Designing an antibody against a Streptomyces AraC family regulator

The starting design is an antibody Fv, a pair of heavy and light variable domains: VH: EVKLVESGGGLVKPGGSLKLSCAASGFTISKYVMSWVRQTPEKRLEWVATISKPDGYTYSLDSVKGRFTFFRDNARNTLYLQMSSLRSEDTAMYFCSRRNYQSDDLYWGQGTLVTVSS VL: DVLMTQTPLSLPVGLGDQASISCRSSQSLVDEQGDIALEWYLQKPGQSPKLLIYKGSNRFSGVPDRFSGSGSGTDFTLKISRVEAEDLGVYYCFQYITLPFTFGGGTKLEIK

Its target is an AraC family transcriptional regulator from Streptomyces, possibly a single domain of it: MPWPWLEQWVISERLEAACRLLTSPQHAGLPVSAVAARCGFTSPSHFTRRFRATYGVTPREWRRHRTGEASRAVPEDRP

Computed backbone of the complex, before any changes:
């Protein structure tokens, strides 16, 4: 019997793990579909939709911007 | 019903500051990706910023970085845009929008007008 | 930045005519999964923009089937098969494949 809070927690953890892989220098060449699979997503398209729904950008764009910002001081955009 | 109401616009001189609000009802603001979009007097639309759901991290135009600060107040269910060092190019109707990329839902408010003029 | 070029800038049509609006992007809007990161909006006079088409070709809920989106890669088209008076306004294409997200310059649909 699925628990709605557990499912959301699992998805959240998988997306956070994906963010770590996307920004890891050791995995810079890993395609988005392989990141999705490593983080337990069965469909790369569903991964991309879930990622965009959470972060507002595609996983590829996340990598580009966060990897570029990792080489510089990260702006403080929050209150 | 889902509703977004922007406020806080007005007339301000170059170099001035304004704080825009986007009050949300019918949904919990922290559960959605939120954006600011502006429309110039020439009717051109310009994406300004997108605020990510889990950490409030903001993606924004380079031209507004360092001048505009974006944040959520979850207790008030309101999105804020703090503007400073305003330029005439910032003159626009400012809309907030709720984006749900998974369901492709999109809601916009009515906008609030910011006029930057001497 | 991804440039989004719309043509025409103004499109006068008669009621019942077909209308065709072009949007070209300076780079591909197709992601690794084959999804198209392109949307079409209509802004009617005095209103905020409203979503018509998402992912290049999918009609948003409540949008009449006389609206259709098509295209691939960098060349996209919005068609209205039978223009009605309520279709007046400015149409915008929008990309979200890469930051900054960008709109086309708009196409004003006018009757007559």
């Amino acid at each position: 019997m699925p628990w709605p809070w557990l499912e959301q927690w699992v998805i959240s953890e998988r997306l956070e793990a994906a963010c770590r892989l996307l920004t890891s220098p050791q995995h810079a060449g890993l395609p988005v579909s392989a990141v999705a699979a490593r983080c337990g997503f069965t469909s790369p398209s569903h991964f991309t939709r879930r990622f965009r729904a959470t972060y507002g950008v595609t996983p590829r764009e996340w990598r580009r911007h966060r990897t570029g910002e990792a080489s510089r001081a990260v702006p403080e955009d929050r209150p | 019903e889902v509703k977004l109401v922007e406020s806080g616009g007005g007339l301000v001189k170059p170099g001035g500051s304004l704080k825009l609000s986007c009050a949300a009802s019918g949904f919990t603001i922290s559960k959605y990706v939120m954006s600011w979009v502006r429309q110039t007097p020439e009717k051109r639309l310009e994406w300004v910023a997108t605020i990510s759901k889990p950490d409030g991290y903001t993606y924004s135009l380079d031209s507004v970085k360092g001048r505009f600060t974006f944040f959520r107040d979850n207790a008030r269910n309101t999105l804020y845009l703090q503007m400073s060092s305003l330029r005439s190019e910032d003159t626009a109707m400012y809309f907030c929008s709720r984006r749900n990329y998974q369901s492709d839902d999109l809601y916009w408010g009515q906008g609030t007008l910011v006029t930057v003029s001497s | 930045d991804v440039l989004m070029t719309q043509t025409p800038l103004s499109l006068p049509v008669g009621l019942g005519d077909q209308a065709s609006i072009s949007c070209r992007s300076s780079q591909s809007l197709v992601d690794e999964q084959g999804d198209i990161a392109l949307e079409w909006y209509l802004q009617k006079p005095g209103q905020s923009p409203k979503l018509l088409i998402y992912k290049g070709s999918n009609r948003f809920s409540g949008v009449p089937d006389r609206f259709s989106g098509s295209g691939s890669g960098t060349d996209f088209t919005l068609k209205i098969s039978r223009v009605e008076a309520e279709d007046l306004g400015v149409y915008y294409c929008f990309q979200y494949i890469t930051l900054p997200f960008t709109f086309g310059g708009g196409t004003k649909l006018e009757i007559k």

All structures and binding effects here are inferred by computation, not observed in experiments. Residues are numbered sequentially along each chain, and the antibody's are labelled heavy or light.

The heavy chain sits over target T54, Y55, G56 and V57, where a helix runs into a loop, while CDR-H3 reaches target R49, R50, R52 and A53. On the light side, CDR-L1 meets target V32, P44, S45 and T48, and CDR-L3 spans target R52, V57, E61, R64 and H65. Each step makes one or more replacements in the best design so far, called the parent, and is judged against it.

1. Light L99H replaces a leucine that rests against target V57, E61 and H65 and hydrogen-bonds to E61 through its backbone. The modelled interface deteriorates. The variant cannot be placed reliably on the target, but a plausible reading is that a polar ring suits the surface around V57 less well than leucine does.

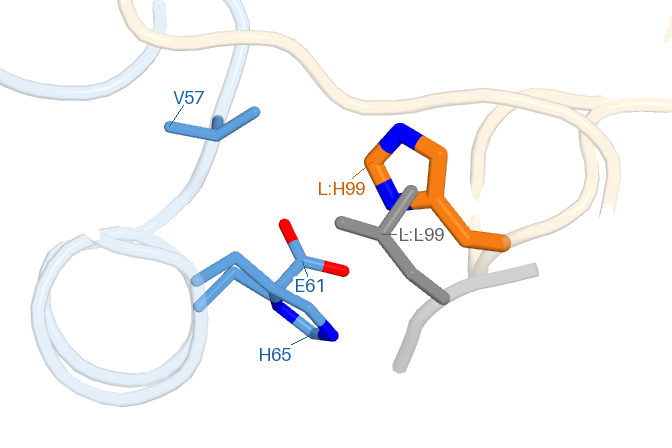
Light L99H, with the old side chain in gray, the new one in orange, and target V57, E61 and H65 in blue. Dashes in these pictures mark polar contacts in a single prediction; the text follows the consensus of the predictions, so the two can differ.

2. Light Q33H changes a glutamine that touches target P44 and S45 and hydrogen-bonds to T48. The replacement is predicted to be tolerated, and the parent stays. Histidine keeps the T48 bond and lies against target V32, S33 and P44, apparently an even trade.

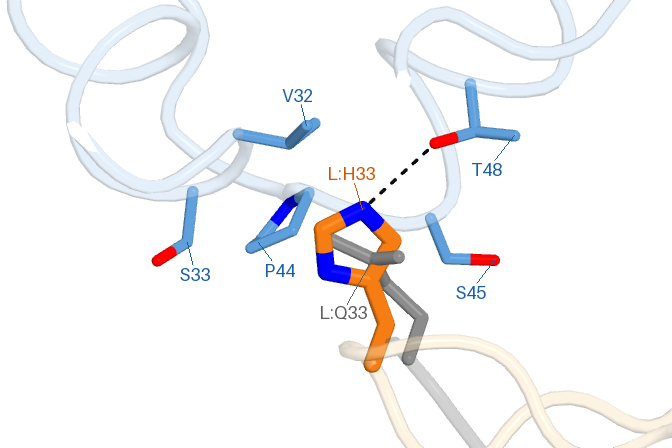
Light Q33H with target V32, S33, P44, S45 and T48.

3. Heavy S52M lengthens a small CDR-H2 residue that sits against target Y55. The computed effect is neutral, so serine remains. Methionine also reaches target V57 and W62, but the antibody shifts and heavy K53 loses its backbone hydrogen bond to target T54. Other bonds form, and the gains and losses may cancel.

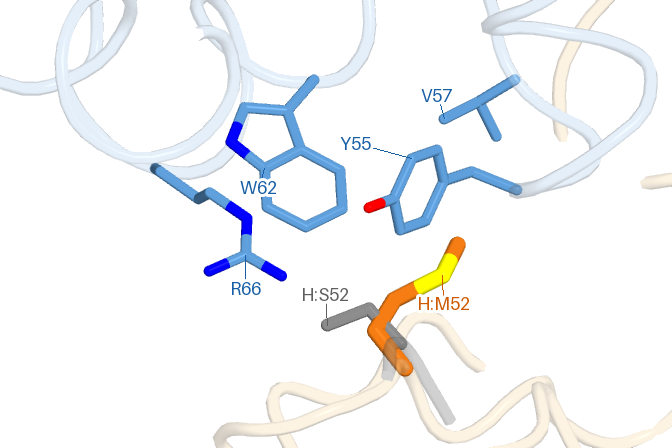
Heavy S52M with target Y55, V57, W62 and R66, the old binder overlaid on the new pose.

4. Light L99E puts an acid in place of the leucine beside target V57, E61 and H65. This is predicted to be damaging, and no dependable pose emerges. A negative charge near target E61 could be repelled, although the loss of a hydrophobic side chain would account for both this result and the histidine one.

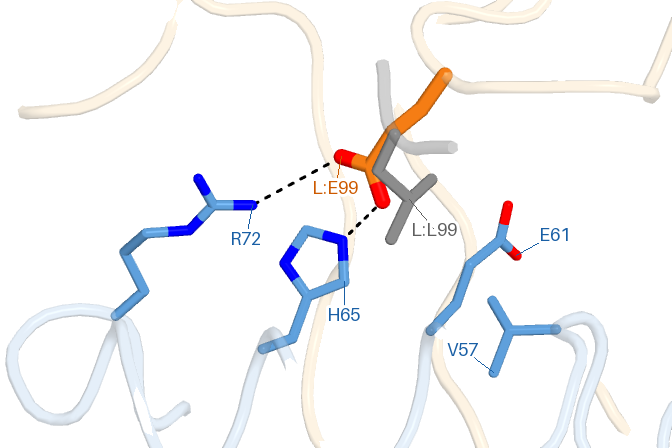
Light L99E with target V57, E61, H65 and R72.

5. Light I97D puts an acid in place of a CDR-L3 isoleucine that only grazes target T58 and E61. The modelled interface improves, and this design becomes the parent. The aspartate has just marginal contact with target R52 and E61, but the pose moves. Heavy Y57 and Y59 gain contact with target W62, and heavy Y59 bonds to the backbone of target Y55, while light T98 loses its hydrogen bonds. The benefit may come from this reseating, or from added negative charge facing an arginine-rich surface.

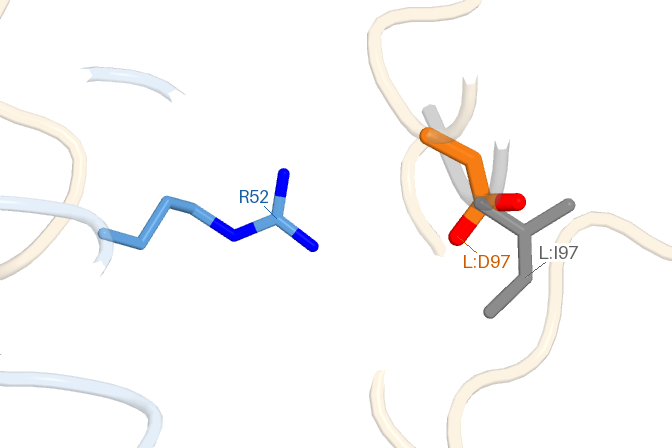
Light I97D with target R52.

6. Heavy G56E gives a side chain to a CDR-H2 glycine that has no consistent target contact. The modelled interface holds level, and glycine stays. The glutamate only brushes target R78, probably too loosely to matter, and the shifted pose loses a salt bridge between light D31 and target R52 while gaining contacts elsewhere.

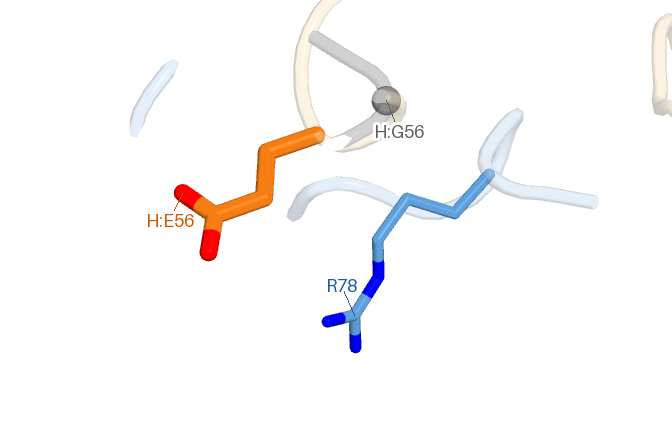
Heavy G56E with target R78.

7. Heavy Y57R, light D35Y and light L99V arrive together. In the parent, heavy Y57 lies against target Y55 and W62, light D35 skims target R49, and light L99 touches target V57 and H65, its backbone bonded to R64. The combination is computed to be unfavorable. With no trustworthy pose, blame cannot be assigned, though adding an arginine and removing an acid may be a poor match for this basic surface.

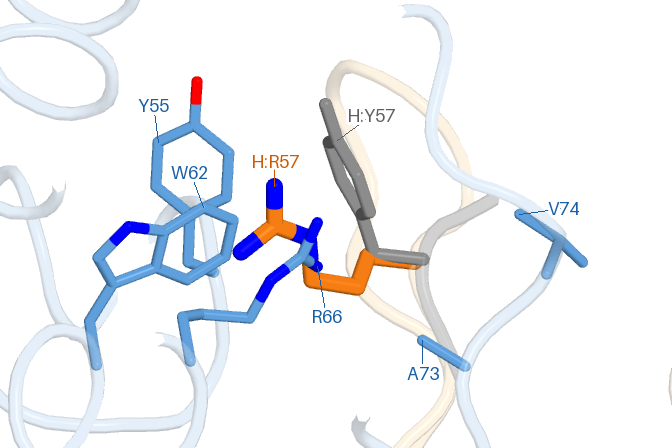
Heavy Y57R overlaid on the parent's pose, with target Y55, W62, R66, A73 and V74.

8. Heavy Y101Q removes a CDR-H3 ring that contacts target R52 and G56. It is predicted to be tolerated but is not kept. In a shifted pose, the glutamine touches target A53 and bonds to R49 through its backbone, which may make up for the missing ring.

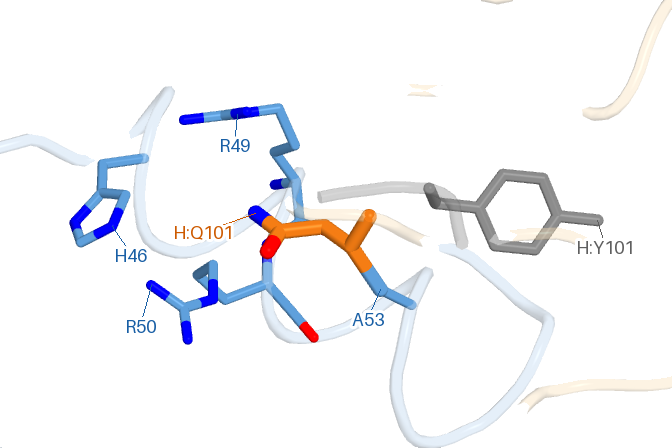
Heavy Y101Q with target H46, R49, R50 and A53, the old binder overlaid on the new pose.

9. Light Y96W enlarges a residue that leans on target R52 and holds it with a backbone hydrogen bond. The prediction is essentially unchanged, and the parent stands. Tryptophan touches target R52 and T58 but lacks that bond. As the pose adjusts, a salt bridge forms between heavy D55 and target R78 and the light D31 bridge breaks, suggesting another balanced exchange.

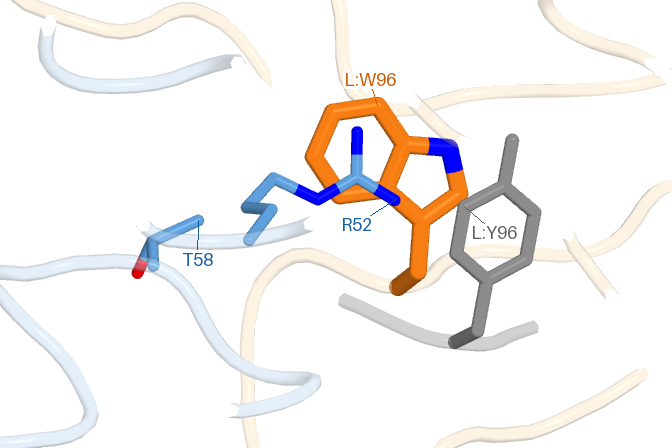
Light Y96W with target R52 and T58.

10. This step combines heavy G56I, heavy T58I and light T98S. The glycine has no regular partner, heavy T58 grazes target S71 and R72, and light T98 touches target E61. The set is computed to be neutral and is left behind. Heavy I58 pairs backbones with target S71 and contacts R72 and A73, heavy I56 skims the same stretch, and light S98 bonds to target R64. Losses in the shifted pose, again including the light D31 bridge, may offset these additions.

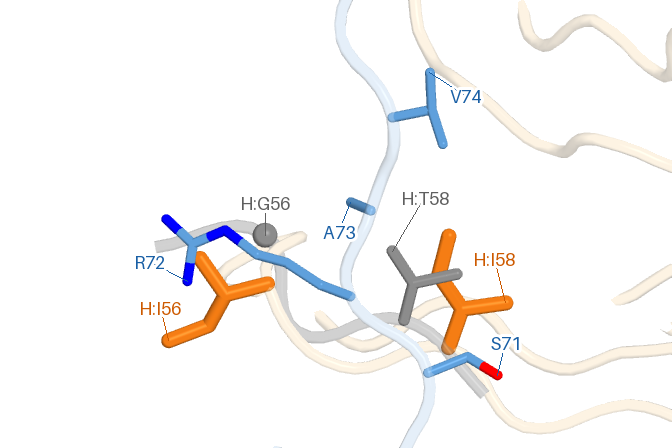
Heavy T58I and G56I with target S71, R72, A73 and V74.

11. Heavy K53A trims a lysine that lies against target T54 and shares a backbone-to-backbone hydrogen bond with it. The replacement is predicted to be advantageous and joins light I97D in the parent. Alanine keeps the bond, while heavy V33 gains contact with target Y55 and heavy Y59 moves from target W62 to H65. The backbone seems to do the work here, and shedding a positive charge probably helps near so many arginines.

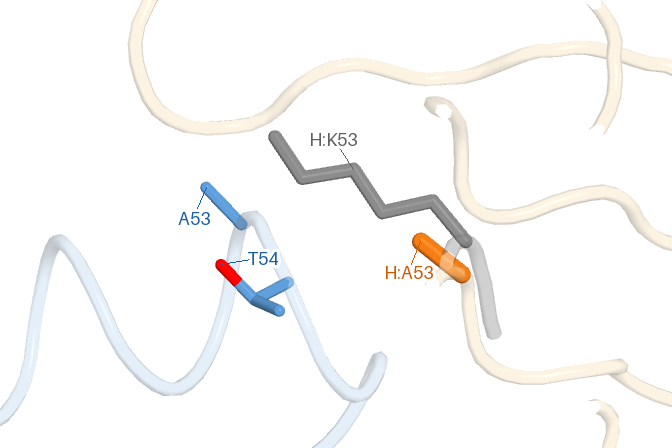
Heavy K53A with target A53 and T54.

12. Heavy Y57F takes the hydroxyl off a tyrosine that now rests on target R66. The modelled interface neither improves nor deteriorates, so tyrosine stays. Phenylalanine contacts target W62, H65 and R66, which suggests that the ring alone is enough.

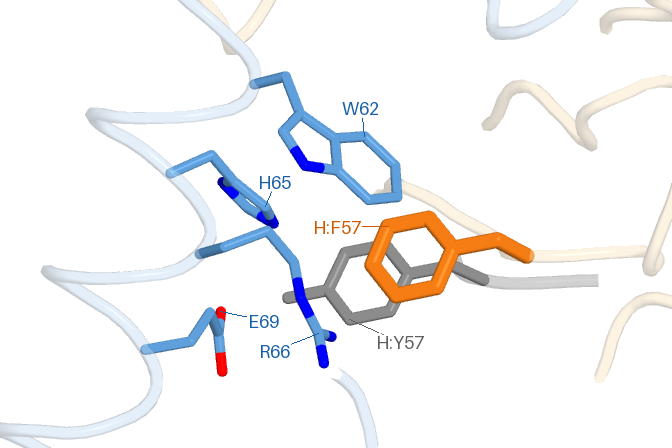
Heavy Y57F with target W62, H65, R66 and E69.

13. Light Y96I swaps the ring against target R52 for a branched aliphatic group. Isoleucine is predicted to be tolerated, without displacing the parent. It keeps both the contact and the backbone bond with R52, although the light D31 bridge is lost. Aromatic character appears dispensable here.

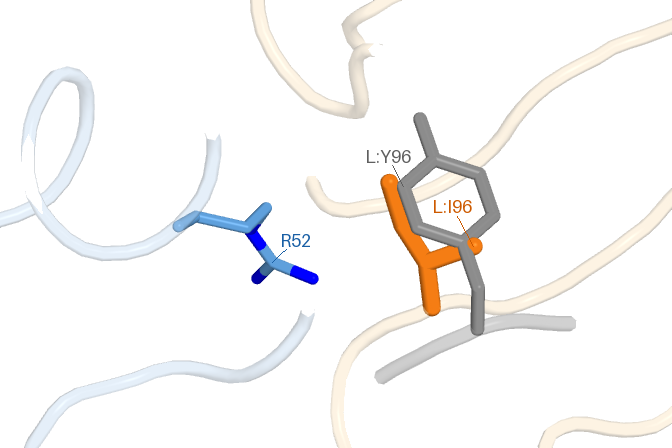
Light Y96I with target R52.

14. Light Y96M puts a flexible chain in place of the same tyrosine beside target R52. The computed result is level, and tyrosine is retained. Methionine preserves the backbone bond but no longer nestles against the arginine. Taken with tryptophan and isoleucine, this suggests a position that accepts varied hydrophobic side chains.

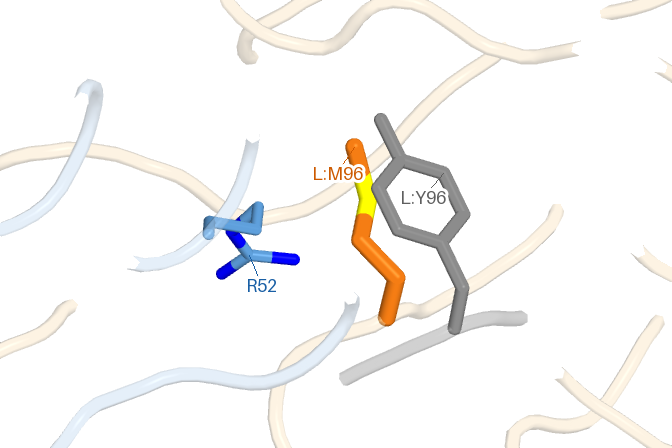
Light Y96M with target R52.

15. Heavy Q102R, light E32Y and light D97N are made at once. Heavy Q102 touches target R50, light E32 bonds to the backbone of target R60, and light D97 by now forms a salt bridge with R60. The modelled interface deteriorates sharply. The new arginine sits near the like-charged target R50, and the asparagine loses the salt bridge, although the tyrosine contacts target V32, T48, T58 and R60 and bonds to T48. No replacement is isolated, but all move the antibody toward positive charge, a likely cause.

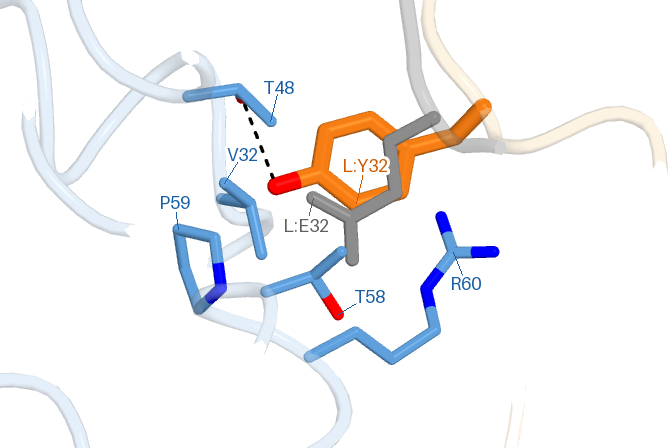
Light E32Y with target V32, T48, T58, P59 and R60.

16. Light F101I shrinks a CDR-L3 phenylalanine in glancing contact with target G56 and V57. It is computed to be unfavorable. Isoleucine makes no lasting contact, yet so small a loss hardly explains the result. The ring may instead support the loop or the pairing of the heavy and light chains.

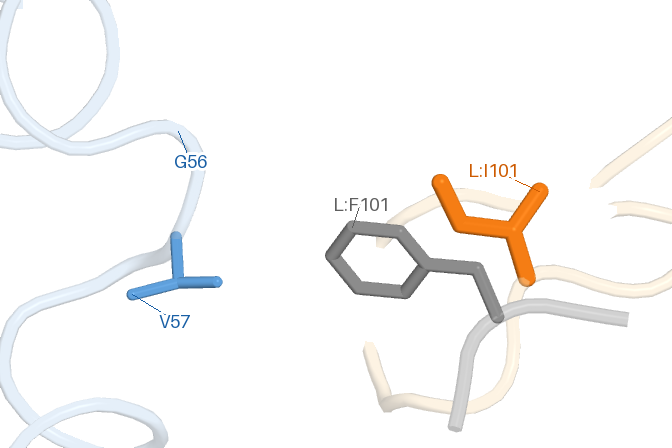
Light F101I with target G56 and V57.

17. Heavy N100I alters a CDR-H3 asparagine that just reaches target A53. The predicted effect is neutral, and the parent is kept. Isoleucine is equally peripheral, which may be why little changes. Elsewhere, light D35 gains a salt bridge to target R49 and heavy V33 loses touch with target Y55.

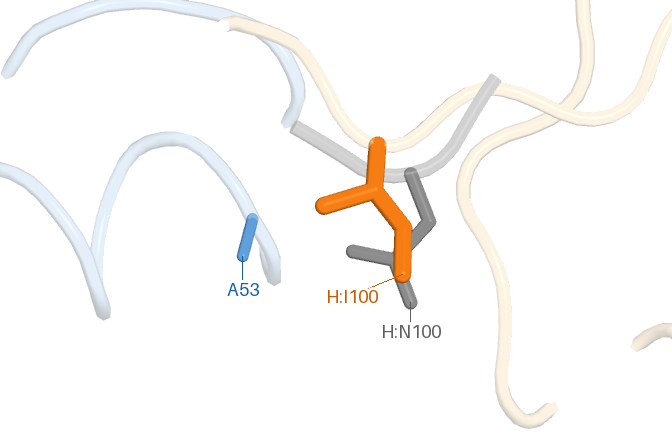
Heavy N100I with target A53.

18. Heavy D55G, heavy G56N and light Q33N come as a set. Neither heavy residue has a stable target contact, while light Q33 lies against target S45 and T48. The modelled interface improves greatly, and the set is adopted. Heavy N56 hydrogen-bonds to target E16, and light N33 keeps the glutamine's contacts while adding a bond to the backbone of target S45. Heavy G55 stays clear of the target but may let its loop settle, as heavy A53 gains contact with target T54 and heavy Y59 with target W62. The credit cannot be divided among the replacements.

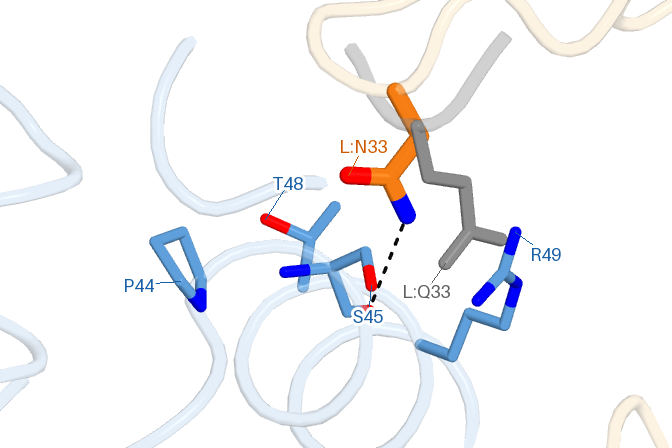
Light Q33N with target P44, S45, T48 and R49.

The best design carries heavy K53A, D55G and G56N with light Q33N and I97D. It is computed to be far more favorable than the start, and its interface is modelled with confidence.

Its sequence is: VH: EVKLVESGGGLVKPGGSLKLSCAASGFTISKYVMSWVRQTPEKRLEWVATISAPGNYTYSLDSVKGRFTFFRDNARNTLYLQMSSLRSEDTAMYFCSRRNYQSDDLYWGQGTLVTVSS VL: DVLMTQTPLSLPVGLGDQASISCRSSQSLVDENGDIALEWYLQKPGQSPKLLIYKGSNRFSGVPDRFSGSGSGTDFTLKISRVEAEDLGVYYCFQYDTLPFTFGGGTKLEIK

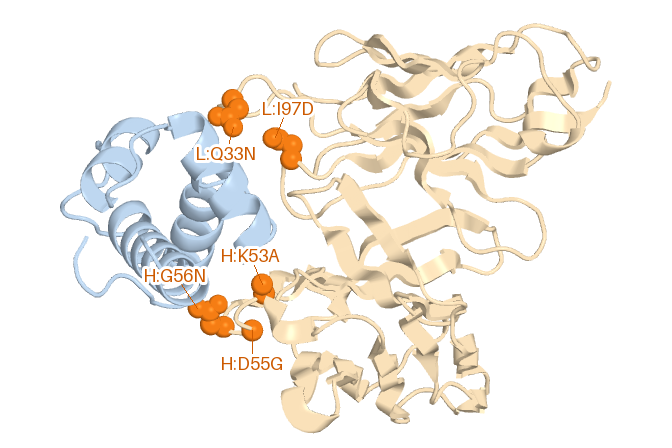
The whole final complex, with the target in pale blue, the binder in pale orange, and side chains that differ from the start as orange spheres.

What does this target want from a binder? The predictions favor acidic side chains facing its arginines: light D31 pairs with target R52, light D35 with target R49, and light E32 and D97 with target R60. They also favor hydrophobic cover over target Y55, V57, W62 and H65, supplied by rings at heavy 57 and 59 and leucine at light 99. Alanine suffices at heavy 53, where the backbone holds target T54. Asparagines at heavy 56 and light 33 add hydrogen bonds, though they are supported only as a set with glycine at heavy 55.

There is room for other hydrophobic residues at light 96 and for glutamine at heavy 101, but extra bulk alone brings no predicted gain. The predictions argue against histidine or glutamate at light 99, against losing the ring at light 101, and against combinations that remove acids and add arginines opposite this positively charged surface.